Designing a minibinder against a DinB superfamily protein

The target is a DinB superfamily protein from Cytophagales, or possibly one domain of it: MQNELPNLALLLQRSFKKNAWHGPSVRESLENLTPELAQKRIPGTHSIIELVAHMTSWRMFVVKRLQGDADFKVSDEANFPAATDWVATLNALEESHTQLMEALKSFPEHKLHETVPNASAPYSFYILLHGIVHHDLYHTGQIMLIRRAEL

The starting design is a 63-residue helical minibinder: MDLEELAEELKEFLERMYGPDIFKNPRLVEEYVAIHFEFMYGSGDGGPEEYRELLELMRELMQ

A model of the two together, with the target as the first chain:
């Protein structure tokens, strides 16, 4: 019996909450961040708040595709949104996780290896779900780098 | 270089998630490159040159 979808759900949960695969989870990287620290960046790159908003945008892309919305797109403006309200940005990220876990519970496992509609390149839902985990952890690493620069 | 770092990070991620046998399936690896490119560049921010370069770097790493 294939247990791929429950294992993906566990991976998504761990990468977000704690005990992530490759270091701190998303939540762990954001612990005790003040609004002032969230505005910090490595020069020429994105700030922590912008990275979190970017992660949220792509998590919502995944949610919409899992729900069968083939036409949803992350616009240029939504790719790295201008975000200034740290509390609202954190709340949107948390809501994206709630919606992502709910969308996974409703997703039919037999479609897991079907191609995602209207993607920029051909990939399956299986790849999309692993891809969003990698994407979150990649940006978590950038957030940790910015935080370390403040020491 | 950023693309080299991304390729190394993606290779490490794929190895940890699937074991080294993933690299016996080059189509699957190319799908992971495609999704990473989409998240970073695909919604109108990235160019085909960066995508092609990332693909070439991944192919070299899969040897």
């Amino acid at each position: 019996m294939q247990n791929e979808l429950p294992n993906l759900a566990l991976l998504l949960q761990r990468s977000f909450k704690k005990n992530a695969w490759h270091g701190p989870s998303v939540r762990e990287s954001l612990e005790n961040l003040t609004p002032e620290l969230a505005q910090k960046r490595i020069p020429g790159t994105h700030s922590i708040i912008e990275l979190v908003a970017h992660m949220t945008s792509w998590r919502m892309f995944v949610v919409k595709r899992l729900q069968g919305d083939a036409d949803f797109k992350v616009s240029d403006e939504a790719n790295f949104p201008a975000a200034t309200d740290w509390v609202a940005t954190l709340n949107a990220l948390e809501e994206s996780h709630t919606q992502l876990m709910e969308a996974l519970k409703s997703f039919p496992e037999h479609k897991l290896h079907e191609t995602v509609p209207n993607a920029s390149a051909p990939y399956s839902f299986y790849i999309l779900l692993h891809g969003i985990v990698h994407h979150d952890l990649y940006h978590t690493g950038q957030i940790m780098l910015i935080r370390r620069a403040e020491l | 270089m950023d693309l080299e770092e991304l390729a190394e990070e993606l290779k490490e991620f794929l190895e940890r998630m699937y074991g080294p046998d993933i690299f016996k399936n080059p189509r699957l690896v190319e799908e992971y490159v495609a999704i990473h490119f989409e998240f970073m560049y695909g919604s109108g921010d990235g160019g085909p040159e960066e995508y092609r370069e990332l693909l070439e770097l991944m192919r070299e790493l899969m040897q």

The target site includes a helical stretch from Tyr126 to His139, rich in histidines and hydrophobic side chains, along with helical residues such as Trp58 and loops around Trp21 and Tyr123. All structures and outcomes here are computed, so each verdict reflects a model's assessment of the interface and not an experiment.

Each mutant is compared with the best design so far, called the parent sequence. At first this is the starting design, which the model cannot place reliably on the target.

What does R16W/M17I/M40I/Y51I do?

Result: It is predicted to diminish binding and is dropped. Neither design has a dependable pose, so contacts cannot explain why.

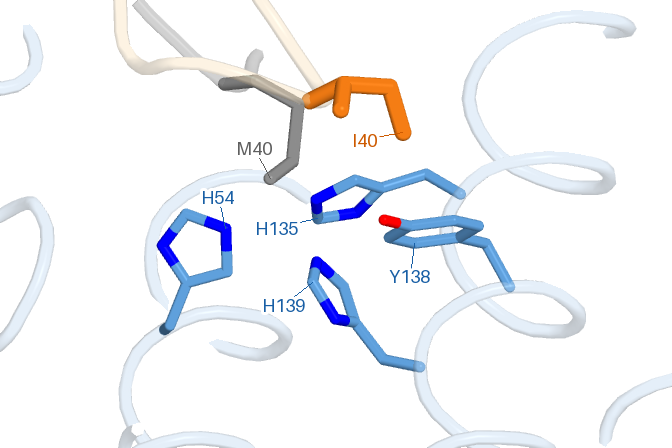
M40I near target His54, His135, Tyr138 and His139, with the old side chain gray, the new one orange and target residues blue. Here and below, any dashes link polar atoms that lie close in one sampled model; the text goes by what most predictions agree on, which may be fewer bonds.

How does E31Q/H36F/F39M/S43A fare?

Result: The modelled interface improves, and this mutant becomes the parent sequence. Binder helix 3 now has a defined position: its Gln31 meets target Tyr123 and Ile127 and hydrogen-bonds to the Ser124 backbone, while its Phe36 lies against target His134 and Tyr138. Binder Met39 nestles among target Trp58, Gly131, Ile132 and His135, with backbone hydrogen bonds to His54 and Trp58. The binder's loop residue Ala43 makes little contact. Flexible methionine may fit where a rigid ring does not, though no edit can be credited alone.

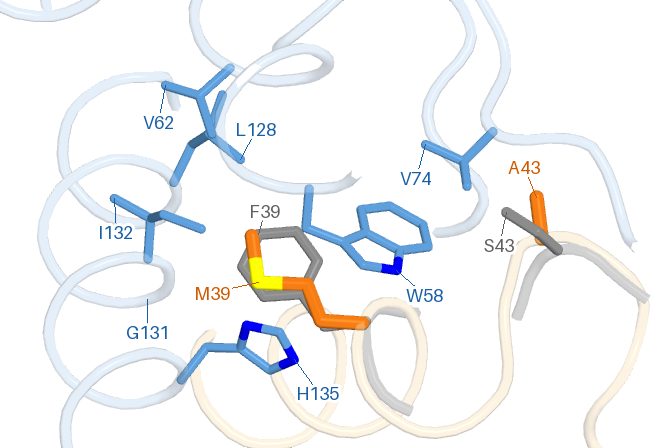
F39M and S43A with target Trp58, Gly131, Ile132 and His135.

What about L10A/Y18F, in helix 1?

Result: The pair is predicted to be deleterious. In the parent sequence, Leu10 grazes target His134, and Tyr18 rests against target His130 and hydrogen-bonds to it. Losing the tyrosine hydroxyl may matter, but the mutant's placement is too uncertain to tell.

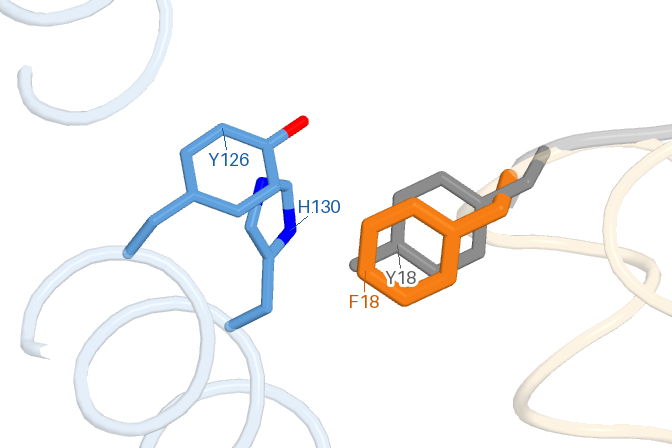
Y18F, overlaid on the parent's pose, with target Tyr126 and His130.

What follows from Y18L/M39T?

Result: This mutant is far less likely to bind, by the model, and has no reliable pose. Leucine cannot hydrogen-bond to target His130 as tyrosine does, and threonine is probably too short to fill methionine's place beside target Trp58.

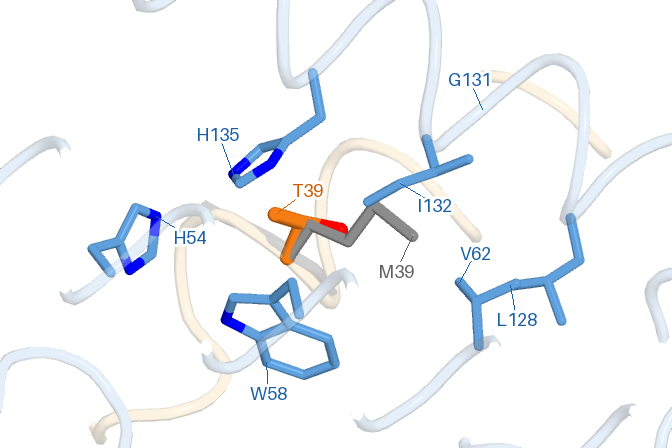
M39T, superimposed on the parent's pose, with target Trp58, Ile132 and His135.

How does I35V/G47F compare?

Result: It is predicted to boost binding, and both edits are carried forward. Binder Val35, though smaller than isoleucine, keeps target Tyr123 and Leu128 as neighbours and adds Ile127. In the binder's loop, Phe47 brushes target Ser120, where glycine has no steady contact. Either edit could account for the gain.

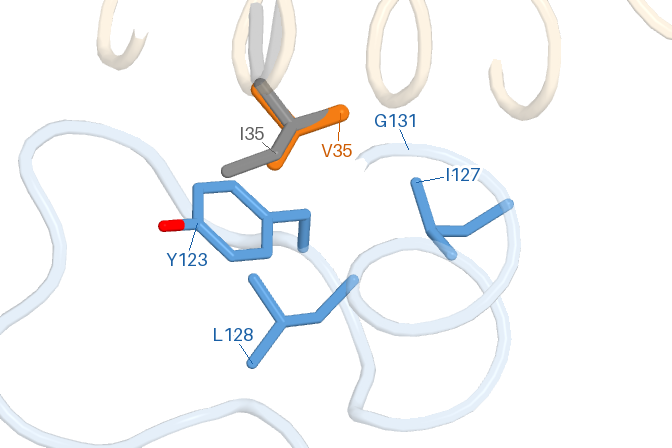
I35V with target Tyr123, Ile127, Leu128 and Gly131.

What happens with L6V/Q31F?

Result: The modelled interface deteriorates sharply, leaving no trustworthy pose. In the parent sequence, Leu6 touches target Tyr138, and Gln31 hydrogen-bonds to the backbone of target Ser124. Valine's shorter reach and phenylalanine's lack of a polar group are both plausible causes.

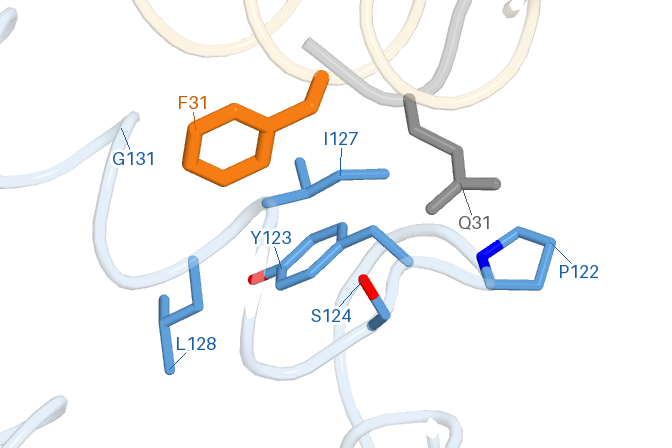
Q31F with target Pro122, Tyr123, Ser124 and Ile127.

What is the effect of L10E/F13T?

Result: These edits are predicted to be damaging. Binder Glu10 gains a hydrogen bond to target His134, but Thr13 loses phenylalanine's contacts with target Trp21 and Val133, and packing is lost elsewhere too. The new bond apparently cannot make up for reduced nonpolar contact.

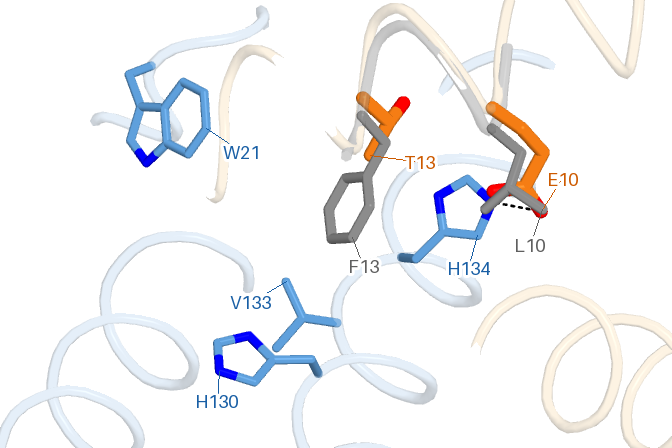
F13T and L10E with target Trp21, Val133 and His134.

Where does Q31E/V35F/M39F/F47G lead?

Result: Predicted binding is greatly diminished. The new rings reach further, binder Phe35 to target Gly131 and binder Phe39 to target Phe61, Val62 and Leu128. Meanwhile, helix 1 loses contacts with target Leu11, His134 and Tyr138. Extra bulk on one helix may lift its neighbour away, although the added charge and the lost loop ring could also contribute.

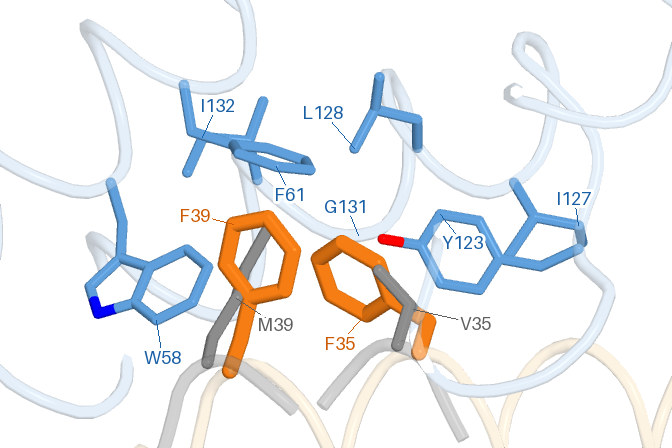
M39F and V35F with target Trp58, Phe61, Tyr123 and Leu128.

What does F13I/Y41F bring?

Result: It is predicted to be highly advantageous and becomes the parent sequence. Binder Ile13 keeps target His134 and trades Trp21 and Val133 for Leu137 and Tyr138. Binder Leu14 and Met17 now reach target His134, and Met17 also meets target Val133, although some other contacts lapse. Binder position 41 only skims target Asn79 before and after. This suggests that helix 1 reseats more snugly, but the edits are not tested separately.

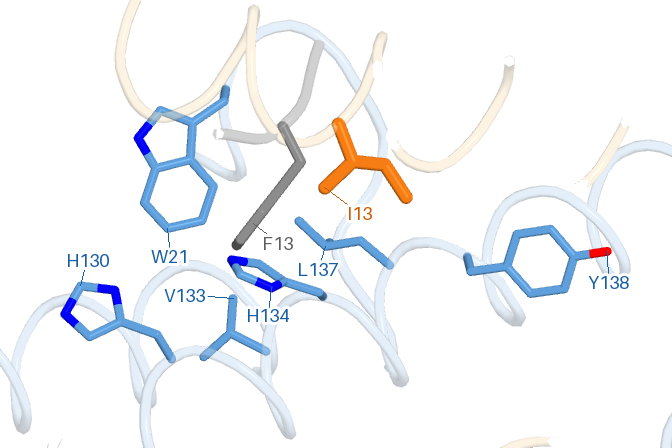
F13I with target Trp21, Val133, His134, Leu137 and Tyr138.

How does the model judge V35F/M39S/G42S/F47V?

Result: It predicts a strongly deleterious effect and cannot settle on a pose. A ring at binder position 35 may crowd target Gly131, while serine at 39 probably leaves a gap beside target Trp58. The loop edits, one removing a ring from target Ser120 and Ala121, further blur the cause.

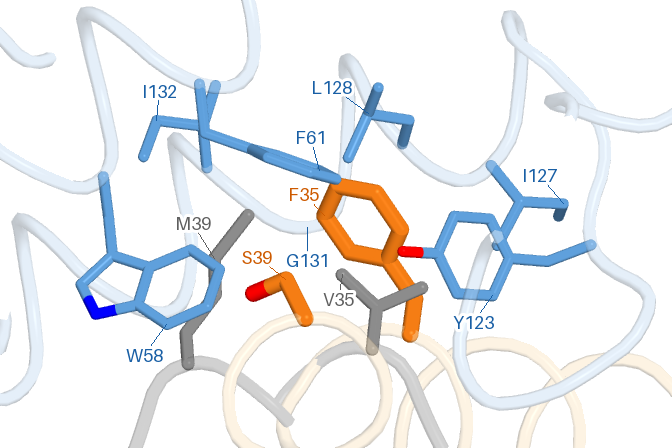
M39S and V35F, laid over the parent's pose, with target Trp58, Tyr123 and Gly131.

What about Q31E/M39F on its own?

Result: Binding is predicted to diminish steeply. Both new residues keep the earlier contacts and even add to them, yet binder Ile13 loses target Leu137 and Tyr138, and binder Glu9 also leaves that tyrosine. Again, changes in helix 3 seem to unsettle helix 1.

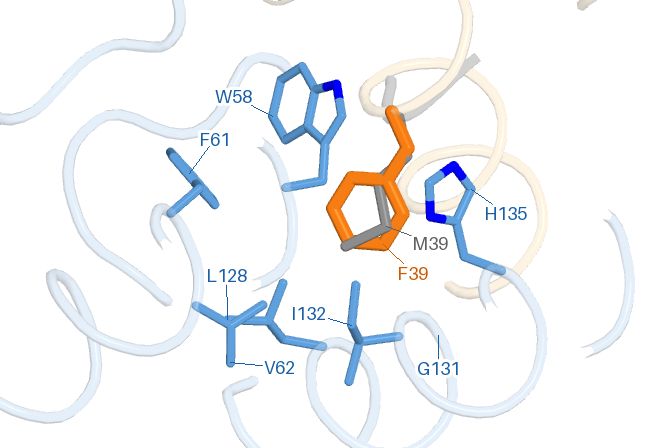
M39F with target Trp58, Leu128, Ile132 and His135.

What comes of M17V/L28K?

Result: The pair is predicted to be neutral, and the parent sequence stays. Binder Val17 keeps target Trp21 but loses Val133, His134 and Leu137, while binder position 28 remains peripheral. New hydrogen bonds from binder Arg16 to the backbone of target Ala20 and Trp21 may offset the loss.

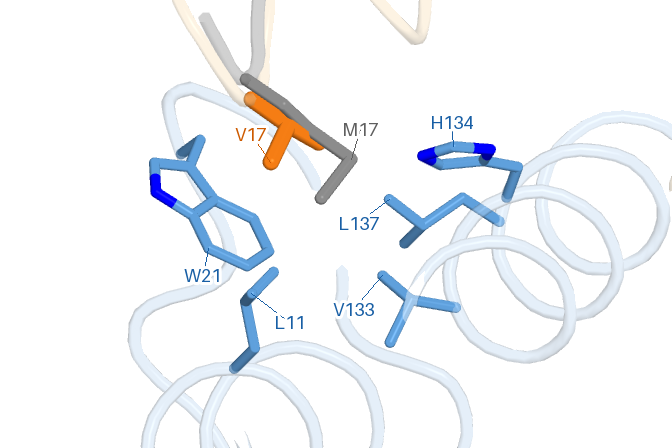
M17V with target Trp21, Val133, His134 and Leu137.

How does V35Y/M40N perform?

Result: It is predicted to be severely damaging, and its placement becomes uncertain. Tyrosine may be too large for valine's niche by target Ile127 and Gly131. Asparagine, short and polar, may not reproduce methionine's packing against target Tyr138 and His139.

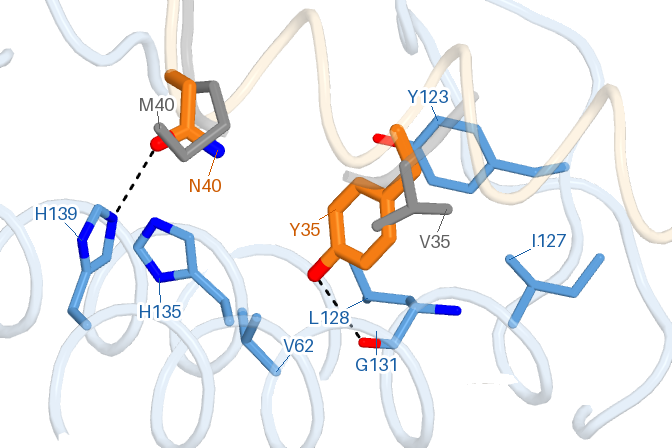
V35Y and M40N with target Tyr123, Ile127, Gly131 and His139.

What does Y32L/V35L change?

Result: The modelled interface deteriorates markedly. Binder Leu32 retains target Ile127 and His134 but loses His130, and binder Met17 leaves target Trp21. Binder Leu35 touches the same residues as valine, so the missing ring is a plausible cause, though crowding at 35 is not excluded.

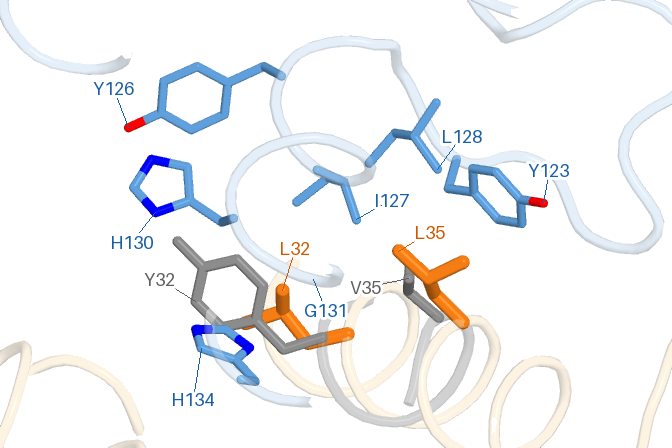
V35L and Y32L with target Tyr123, Ile127, His130 and His134.

And Y32L/E38L?

Result: By the model, this mutant is much less likely to bind. Binder position 32 again loses target His130. Binder Leu38 lies against target Trp58 and Phe61 but gives up glutamate's hydrogen bonds to Ser120 and Tyr123, whose hydroxyl groups probably favor a polar partner. The separate cost of each edit is unknown.

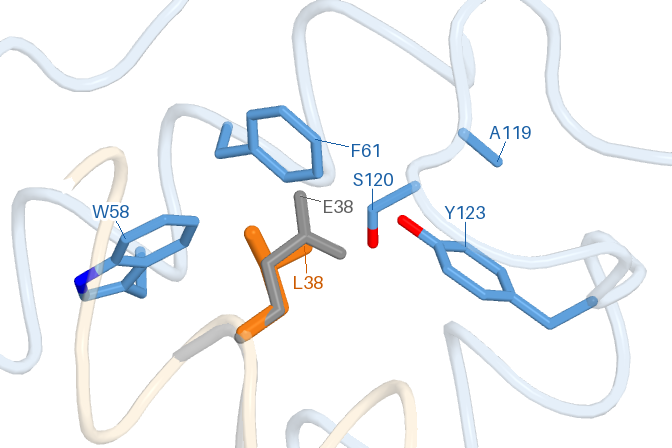
E38L with target Trp58, Phe61, Ser120 and Tyr123.

How does L28F/V35L/F36M/F41I turn out?

Result: It is predicted to be very deleterious, with no dependable pose to interpret. Binder positions 28 and 41 scarcely meet the target in the parent sequence. Suspicion therefore falls on enlarging binder Val35 or removing the Phe36 ring from target His135 and Tyr138.

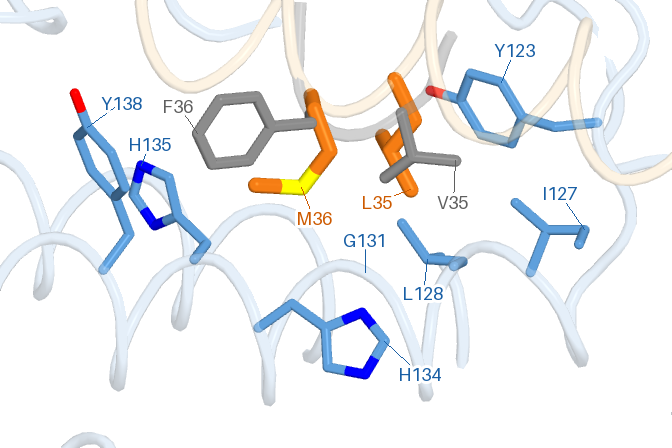
V35L and F36M with target Ile127, Gly131, His135 and Tyr138.

The best design overall is the F13I/Y41F mutant, which also carries E31Q/H36F/F39M/S43A and I35V/G47F. Its modelled interface is confident and far better than that of the start.

Its sequence is: MDLEELAEELKEILERMYGPDIFKNPRLVEQYVAVFFEMMFGAGDGFPEEYRELLELMRELMQ

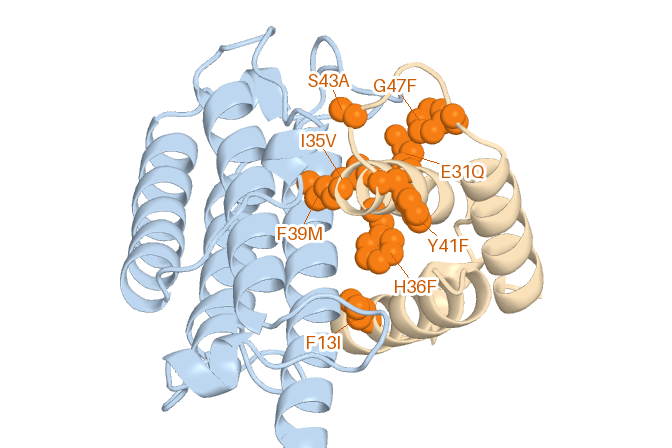
The final complex, with the target pale blue, the binder pale orange and side chains that differ from the start as orange spheres.

The predictions favor a binder that lays helices 1 and 3 against this target together. On binder helix 3, they favor a small hydrophobic Val35 by target Leu128 and Gly131, a flexible Met39 between target Trp58 and His135, aromatic Tyr32 and Phe36, and nonpolar Met40. On binder helix 1, aliphatic Ile13, Leu14 and Met17 cover the area around target His134 and Leu137. The favored polar residues are a neutral Gln31, Tyr18 hydrogen-bonding to target His130 and His134, and Glu38 hydrogen-bonding to target Ser120 and Tyr123.

Because every mutant combines edits, these preferences are inferences. Within that limit, the predictions argue against leucine or aromatic rings at binder position 35, phenylalanine or short polar residues at 39, leucine at 32, and removing the hydrogen-bonding groups at 18 and 38. They also disfavor gaining contacts on helix 3 at the expense of helix 1.